The target was a bacterial transposase IS200-like domain-containing protein.

Target sequence: MPRYRRSFVPGGTYFFTVKTERNATIFNDGAVVGMLGDVLREARQRWPFGIPALVLLPDHLHSIWTLPAGDDAYSMRWGWIKKTFTARFLAAGGAELVTTESRRRNRRRGVWQRRFWEHTVKDEQDFEAYFDYIHWNPVKHGYVNCPADWPHSSFHRWVKRGVYPAHWGCSVQPPRVTSIGEVGE

Starting minibinder sequence: NDEDELREDIFELIQNPLLLKLVIRRFYPYNSEKAQAVFAAGIKILDGIADGEIEKIDDRPVFKERIGYLKDFFKEVLKYGPEEVRRRR

Predicted structure:
Amino acid sequence: MPRYRRSFVPGGTYFFTVKTERNATIFNDGAVVGMLGDVLREARQRWPFGIPALVLLPDHLHSIWTLPAGDDAYSMRWGWIKKTFTARFLAAGGAELVTTESRRRNRRRGVWQRRFWEHTVKDEQDFEAYFDYIHWNPVKHGYVNCPADWPHSSFHRWVKRGVYPAHWGCSVQPPRVTSIGEVGE
Amino acid sequence: NDEDELREDIFELIQNPLLLKLVIRRFYPYNSEKAQAVFAAGIKILDGIADGEIEKIDDRPVFKERIGYLKDFFKEVLKYGPEEVRRRR
């Protein structure tokens, strides 16, 4: 245990909620989902980080990231991801939603809300609660009856690795996800 | 492709102690005959990382400890079966 305290300090584990401008349901389009996936993969190549959990809903996403030791630059990563995705989305004919003159002058486009929600994960109990919340989220929102039925989720990865049974979190047997704080929805 | 995915997952587990502990605590028992093959492949990947034969990982002692911890878990599941290991954890 003492060695963990001295040498194990990671860069941190963070929970995020990131939303589209005016809750536009752009991720109902599989090509748009693929585009975001490509941008995330490129971000990970440029600035390595882990993604233990990710769910993509029609108008927002939730994710847990783990940054390398000594690295807390999640804002820079999100800035690059949003900018790069926006450029590709618009170039592919995606619709820019309402933008203000101030946003246009600052070269910010109307695809993403400006801010994102962040929670620094504190411990094992906190991690588990947010991990489960992410994978249960499509059921919570009423898009599907079981997490297994939502394709844009890390749930399938963790079923494959034995972390969840395939029938976990269905609406008839909701998980005991308790006591997480606000999630920025 | 399956081996590449396992390698990626193992790398992420080694780098994230919260995820590592959750995965080990939540391990489900046998759901297919493929489970034994996956654990055996995982041990080979961990040996390759430890020997420097696979993608370089940080040399800090904490990563070597996590490699050993995960390898011991895989060995226990292969030896005793998943239900016995889960009962102990």

None of these binders was made or assayed; all structures and binding effects are computed predictions.

The first design introduced Leu22His/Glu65Gln, and predicted binding moved downward. In binder helix 2, His22 lay against target Phe127, Glu128 and Phe131, as the leucine had. In helix 4, Gln65 gave up a marginal contact with target Tyr4, and elsewhere binder Tyr28 lost contact with target Val163. A polar imidazole probably suited the two phenylalanines less well than leucine did, although the mutations were not separated. The starting design remained the running best.

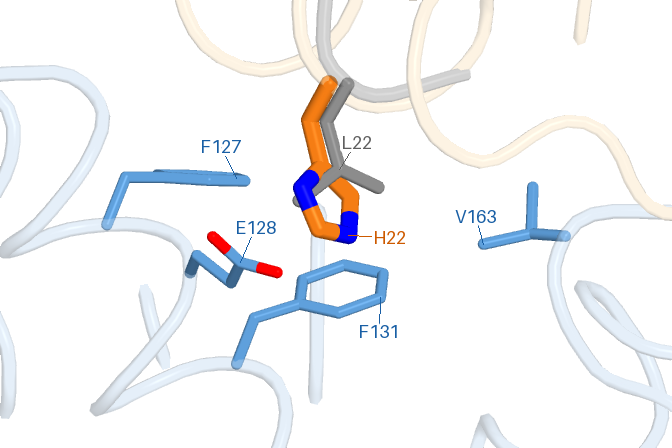
Binder Leu22His, with the old side chain in gray, the new one in orange, and target Phe127, Glu128, Phe131 and Val163 in blue. These views use one predicted model apiece and draw its polar contacts as dashes; only those that persist from model to model count as bonds in the text.

For Leu18Tyr/Ala35Met, the predicted binding outlook was positive. Leu18, in binder helix 2, had touched target Glu124 and Phe127; the larger tyrosine kept both and also reached Thr13, Val121 and Asp123. In helix 3, Met35 grazed target Gly162, whereas alanine had made no lasting contact. The wider coverage of the ring offered a plausible explanation, but neither mutation could be credited alone. Both were carried forward in the new running best.

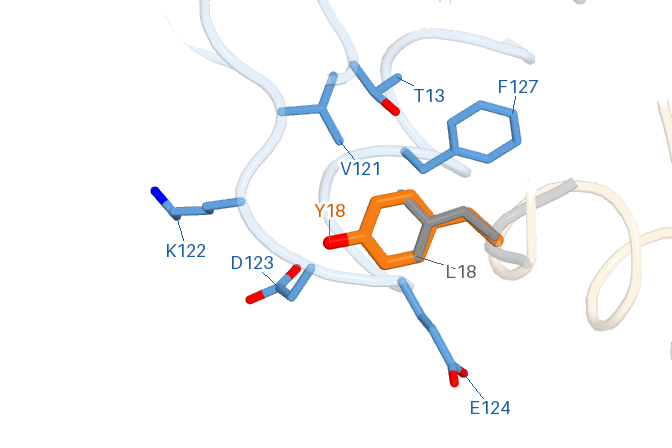
Binder Leu18Tyr with target Thr13, Val121, Lys122, Asp123, Glu124 and Phe127.

When introduced into this running best, Glu12Met had little effect on predicted binding. Glu12, in binder helix 1, had formed a salt bridge with target Arg157 and a hydrogen bond to the Ile51 backbone. Methionine could make neither and instead rested against target Ile51, Pro52 and Trp158. Nonpolar contact may have compensated for the lost polar bonds. The mutation was not retained.

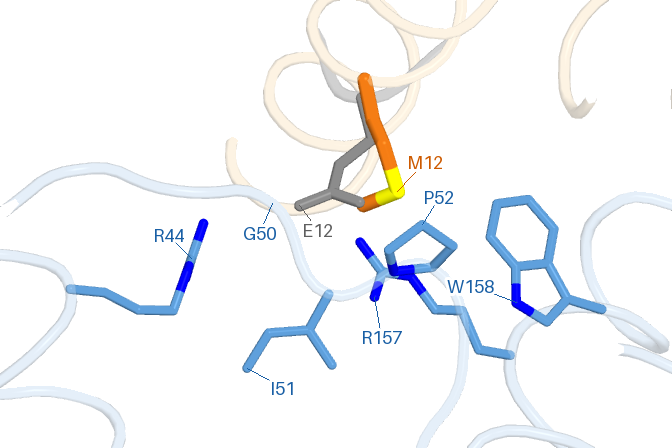
Binder Glu12Met with target Gly50, Ile51, Pro52, Arg157 and Trp158.

With Asp9Asn/Glu55Asp, the direction of predicted binding was downward. Asp9, in binder helix 1, had formed salt bridges with target Arg157 and Arg161, whereas neutral asparagine touched and hydrogen-bonded to Arg161 alone. Nearby, binder Glu12 gained a salt bridge to Arg161 but lost its bond to the target Ile51 backbone. Binder loop position 55 had no stable target contact in either form, so removal of the negative charge beside the arginines was the likelier cause. The running best was unchanged.

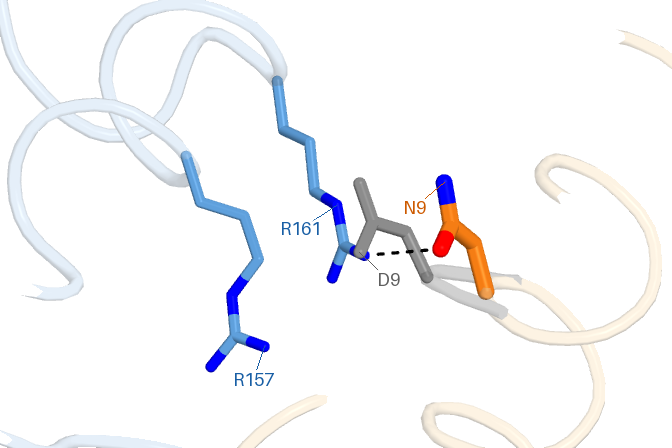
Binder Asp9Asn with target Arg157 and Arg161.

The computed binding outlook for Arg25His was neutral. Arg25, in binder helix 2, had paired with target Glu128, and histidine made no persistent contact with the target. That salt bridge appeared dispensable, perhaps because binder Arg26 also engaged Glu128. The running best kept its arginine.

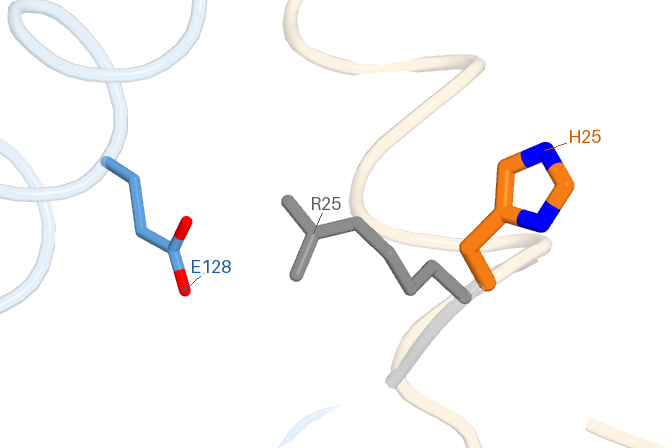
Binder Arg25His with target Glu128.

Introducing Tyr18Ser left predicted binding about the same. The small serine in binder helix 2 still touched target Glu124 and Phe127 but no longer reached Thr13, Val121 or Asp123, while binder Arg26 gained contact with target Val163. The broad footprint of tyrosine therefore seemed unnecessary, which weakened it as an explanation for the earlier gain from Leu18Tyr/Ala35Met. Tyr18 stayed in the running best.

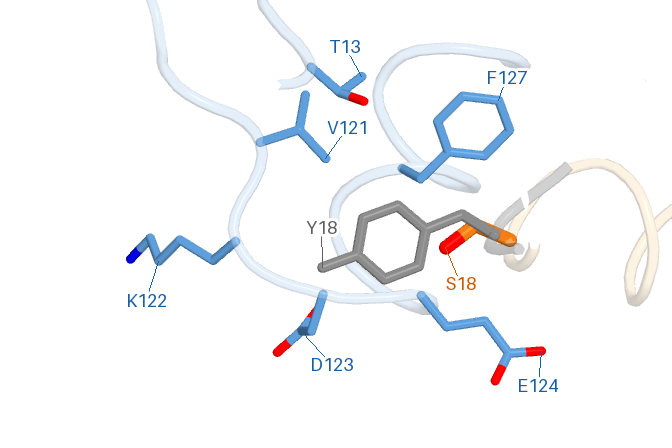
Binder Tyr18Ser with target Thr13, Val121, Lys122, Asp123, Glu124 and Phe127.

The next design combined Leu19Trp/Leu22Ile, both in binder helix 2, and predicted binding fell. Leu19 had sat among target Pro52, Phe127, Phe131 and Trp158, and tryptophan met the same hydrophobic residues with a much larger side chain. Ile22 stayed against target Phe127 and Glu128 but lost Phe131. Crowding at position 19 or the altered shape at position 22 could have been responsible, and this design did not distinguish them. Neither mutation was kept.

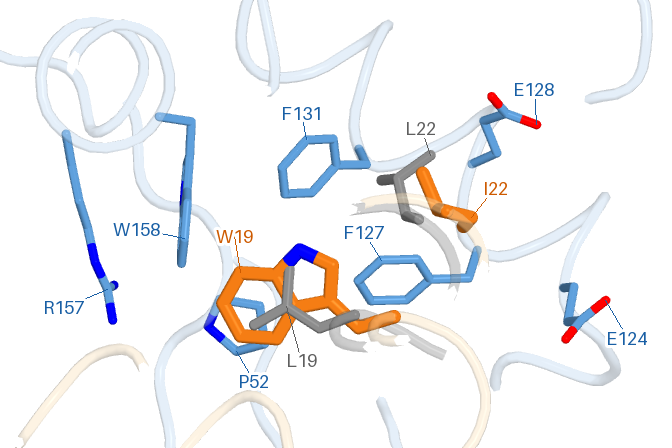
Binder Leu19Trp/Leu22Ile with target Pro52, Phe127, Glu128, Phe131 and Trp158.

For Leu19Trp/Tyr28Gln, the predicted outlook was strongly negative. Binder Trp19 again had the same target neighbours as leucine. Tyr28, in the loop after binder helix 2, had lain along target Val163, Tyr164 and Pro165. Glutamine preserved the backbone-to-backbone hydrogen bond with target Gly162 and leaned on that residue, but abandoned the surface the ring had covered. The size of the drop suggested that this aromatic contact mattered, although Tyr28Gln was not examined alone. The running best stood.

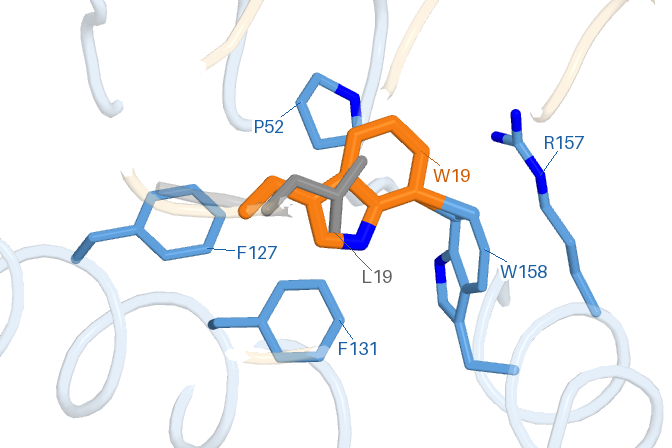
Binder Leu19Trp with target Pro52, Phe127, Phe131, Arg157 and Trp158.

When placed in the running best, Val23Phe improved predicted binding. Val23, in binder helix 2, had contacted target Trp158 and Val163. Phenylalanine kept Val163 and exchanged Trp158 for Arg161, and neighbouring binder Leu22 now touched Val163 as well. An aromatic ring can lie against the long side chain of arginine, and here it probably filled the space between target Arg161 and Val163 better than valine. This design became the running best.

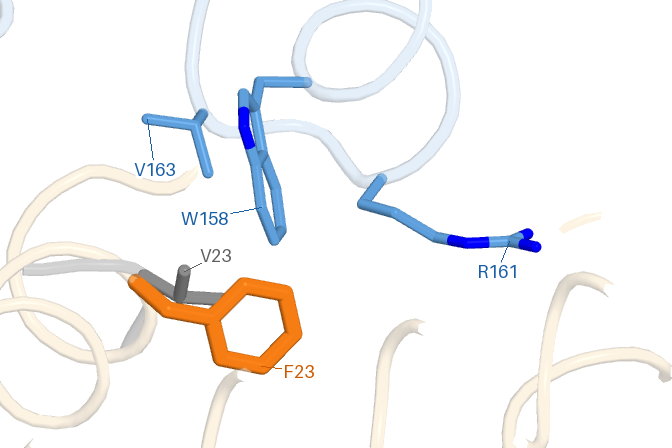
Binder Val23Phe with target Trp158, Arg161 and Val163.

With Glu8Asp/Arg25Ser, predicted binding showed no clear shift. Shortening Glu8 in binder helix 1 broke its salt bridge with target Arg44 and left only a glancing contact with Arg157. Binder Ser25, like histidine before it, lost the pairing with target Glu128. Both ion pairs seemed to contribute little, as is common where water competes for charged groups. The mutations were not carried forward.

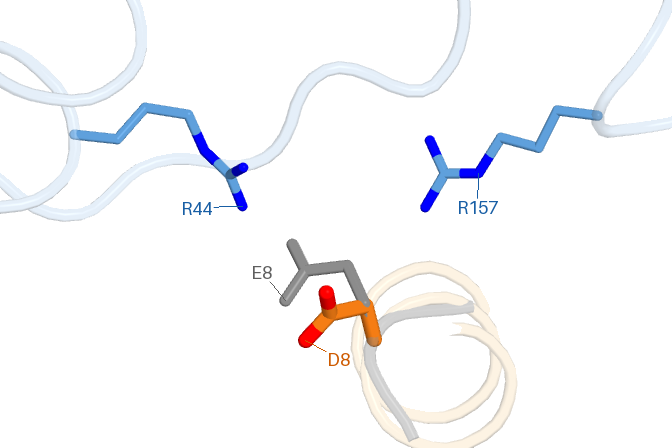
Binder Glu8Asp with target Arg44 and Arg157.

The modelled binding outlook for Leu13Phe/Tyr30Phe was neutral. Position 13, in binder helix 1, touched target Trp158 with either side chain. In the binder loop, Phe30 remained against target Lys160 but, lacking the hydroxyl, lost the hydrogen bond to its backbone. Several nearby contacts also shifted, including the loss of that between binder Phe23 and target Arg161, without an evident net cost. The running best was unchanged.

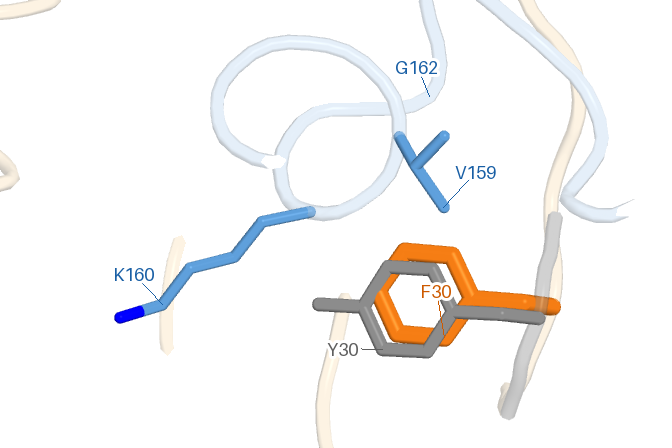
Binder Tyr30Phe with target Val159, Lys160 and Gly162.

Once introduced, Leu6Asp impaired predicted binding. Leu6, in binder helix 1, had rested against target Arg161. Aspartate replaced that contact with salt bridges to target Lys160 and Arg161, while binder Tyr18 lost a hydrogen bond to the target Lys122 backbone. Binder Glu5 and Asp9 already served these basic residues, so a further carboxylate may have added too little to repay its desolvation and the lost nonpolar contact. Leu6 was retained.

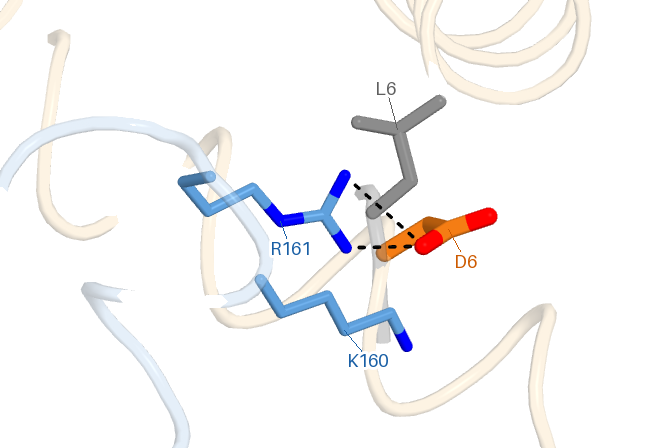
Binder Leu6Asp with target Lys160 and Arg161.

For Leu6Met/Leu22Ile, predicted binding moved neither clearly up nor down. Binder Met6 preserved the contact with target Arg161, consistent with a preference for a nonpolar residue there. Binder Ile22 kept target Phe127 and Glu128 but lost Phe131 and Val163. New salt bridges, from binder Asp2 to target Arg161 and from binder Arg25 to target Glu124, may have offset this. Isoleucine thus appeared tolerable in this combination, but the running best was not replaced.

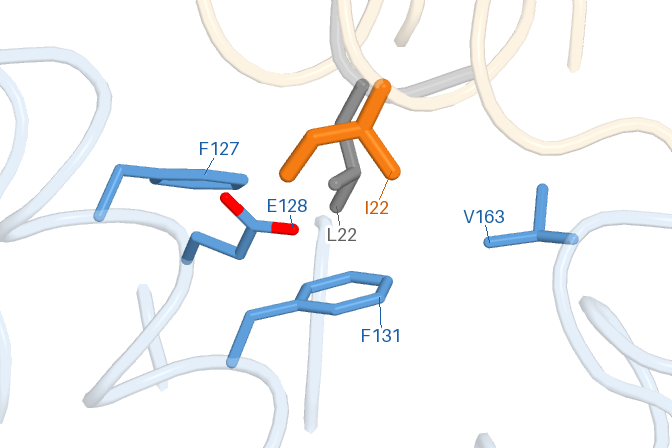
Binder Leu22Ile with target Phe127, Glu128, Phe131 and Val163.

Lys21Glu had a neutral predicted outlook. Lys21, in binder helix 2, had formed a salt bridge with target Glu124, and glutamate stayed against that residue, bringing like charges together. The contacts did not explain the absence of a penalty. The running best kept Lys21.

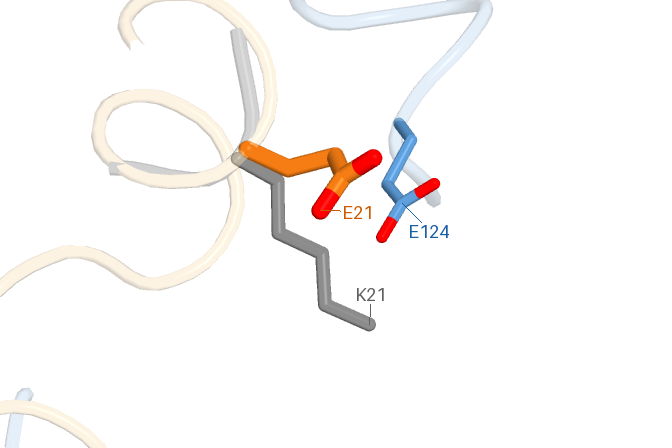
Binder Lys21Glu with target Glu124.

When introduced alone, Leu19Trp weakened predicted binding. The binder tryptophan again contacted target Pro52, Phe127, Phe131 and Trp158, but its surroundings changed. Binder Glu12 lost contact with target Ile51 and close packing with Arg157, and binder Asn16 lost its hydrogen bond to target Thr13, although binder Asp2 and Asp9 gained contacts. The indole was probably too bulky for a site that leucine already filled, which would fit both earlier designs containing it. Leu19 was retained.

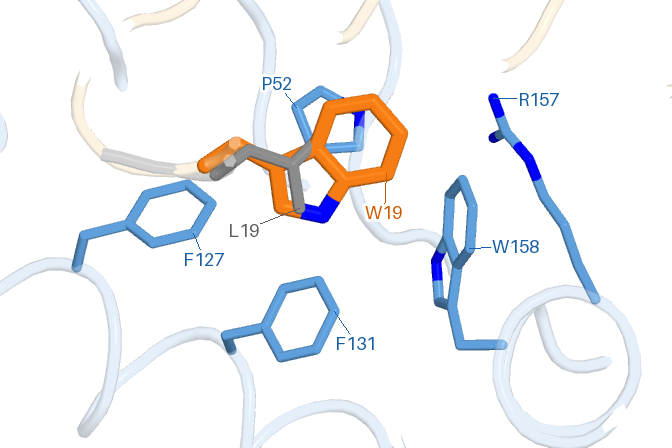
Binder Leu19Trp among target Pro52, Phe127, Phe131, Arg157 and Trp158.

With Phe27Arg, the predicted direction of binding was downward. Both side chains at this binder loop position only brushed target Gly162, but binder Tyr30 lost its hydrogen bond and other contact with target Lys160. The effect may therefore have been indirect: phenylalanine could have supported the shape of the loop, or a positive charge could have been unwelcome near target Lys160 and Arg161. The mutation was discarded.

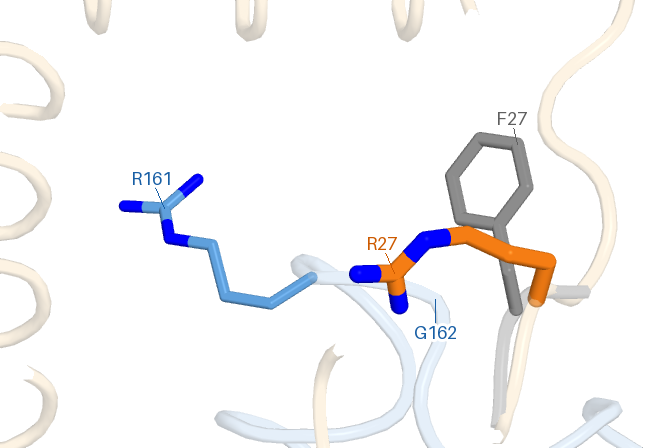
Binder Phe27Arg with target Arg161 and Gly162.

The expected binding outlook for Val62Trp was neutral. Val62, in binder helix 4, had touched target Phe8, whereas tryptophan lay against Val9 and Pro10 of the target. Binder Arg26 also lost some contact with target Glu128. The larger side chain seemed to trade one small nonpolar patch for another, and the running best remained as it was.

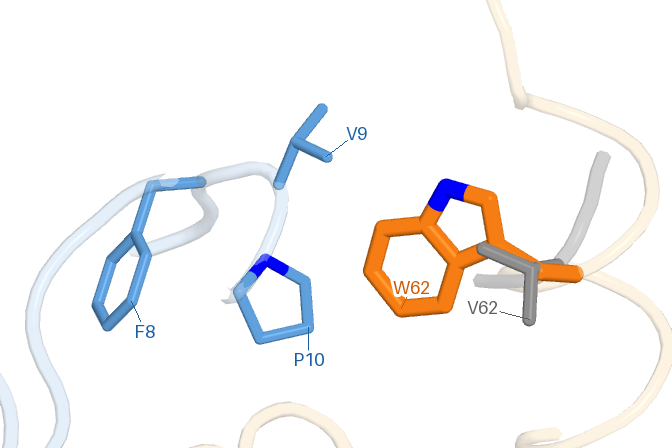
Binder Val62Trp with target Phe8, Val9 and Pro10.

The best design overall carried Leu18Tyr/Val23Phe/Ala35Met. It was predicted to bind better than the starting design, and its interface was modelled with confidence.

Final minibinder sequence: NDEDELREDIFELIQNPYLLKLFIRRFYPYNSEKMQAVFAAGIKILDGIADGEIEKIDDRPVFKERIGYLKDFFKEVLKYGPEEVRRRR

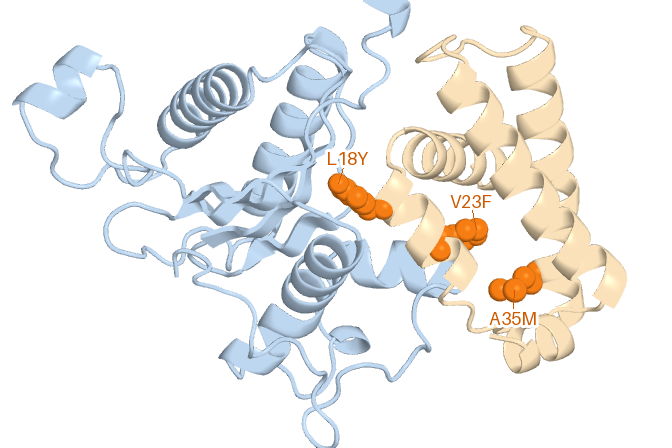
The final complex, with the target in pale blue, the binder in pale orange and the Leu18Tyr/Val23Phe/Ala35Met side chains as orange spheres.

Taken together, the predictions favored a hydrophobic face on binder helix 2 with side chains matched in size to the target. That meant leucine at position 19 among target Pro52, Phe127, Phe131 and Trp158, an aliphatic residue at 22 beside Phe127, and phenylalanine at 23 against Arg161 and Val163. Binder Tyr18 and Met35 were favored as a pair, although serine served about as well at 18. In the following binder loop, the predictions favored aromatic residues: Tyr28 along target Val163 to Pro165, and Phe27 despite its slight direct contact. On binder helix 1, they favored an acidic residue at 9 facing target Arg157 and Arg161, with a nonpolar residue at 6.

The changes to avoid were tryptophan at binder position 19, aspartate at 6 and arginine at 27. Histidine at 22, asparagine at 9 and glutamine at 28 were also disfavored, though only on the evidence of paired mutations. The salt bridges from binder positions 8, 12, 21 and 25 could be given up with little predicted cost in the designs tried, and larger aromatic residues at 13 or 62 brought no evident gain.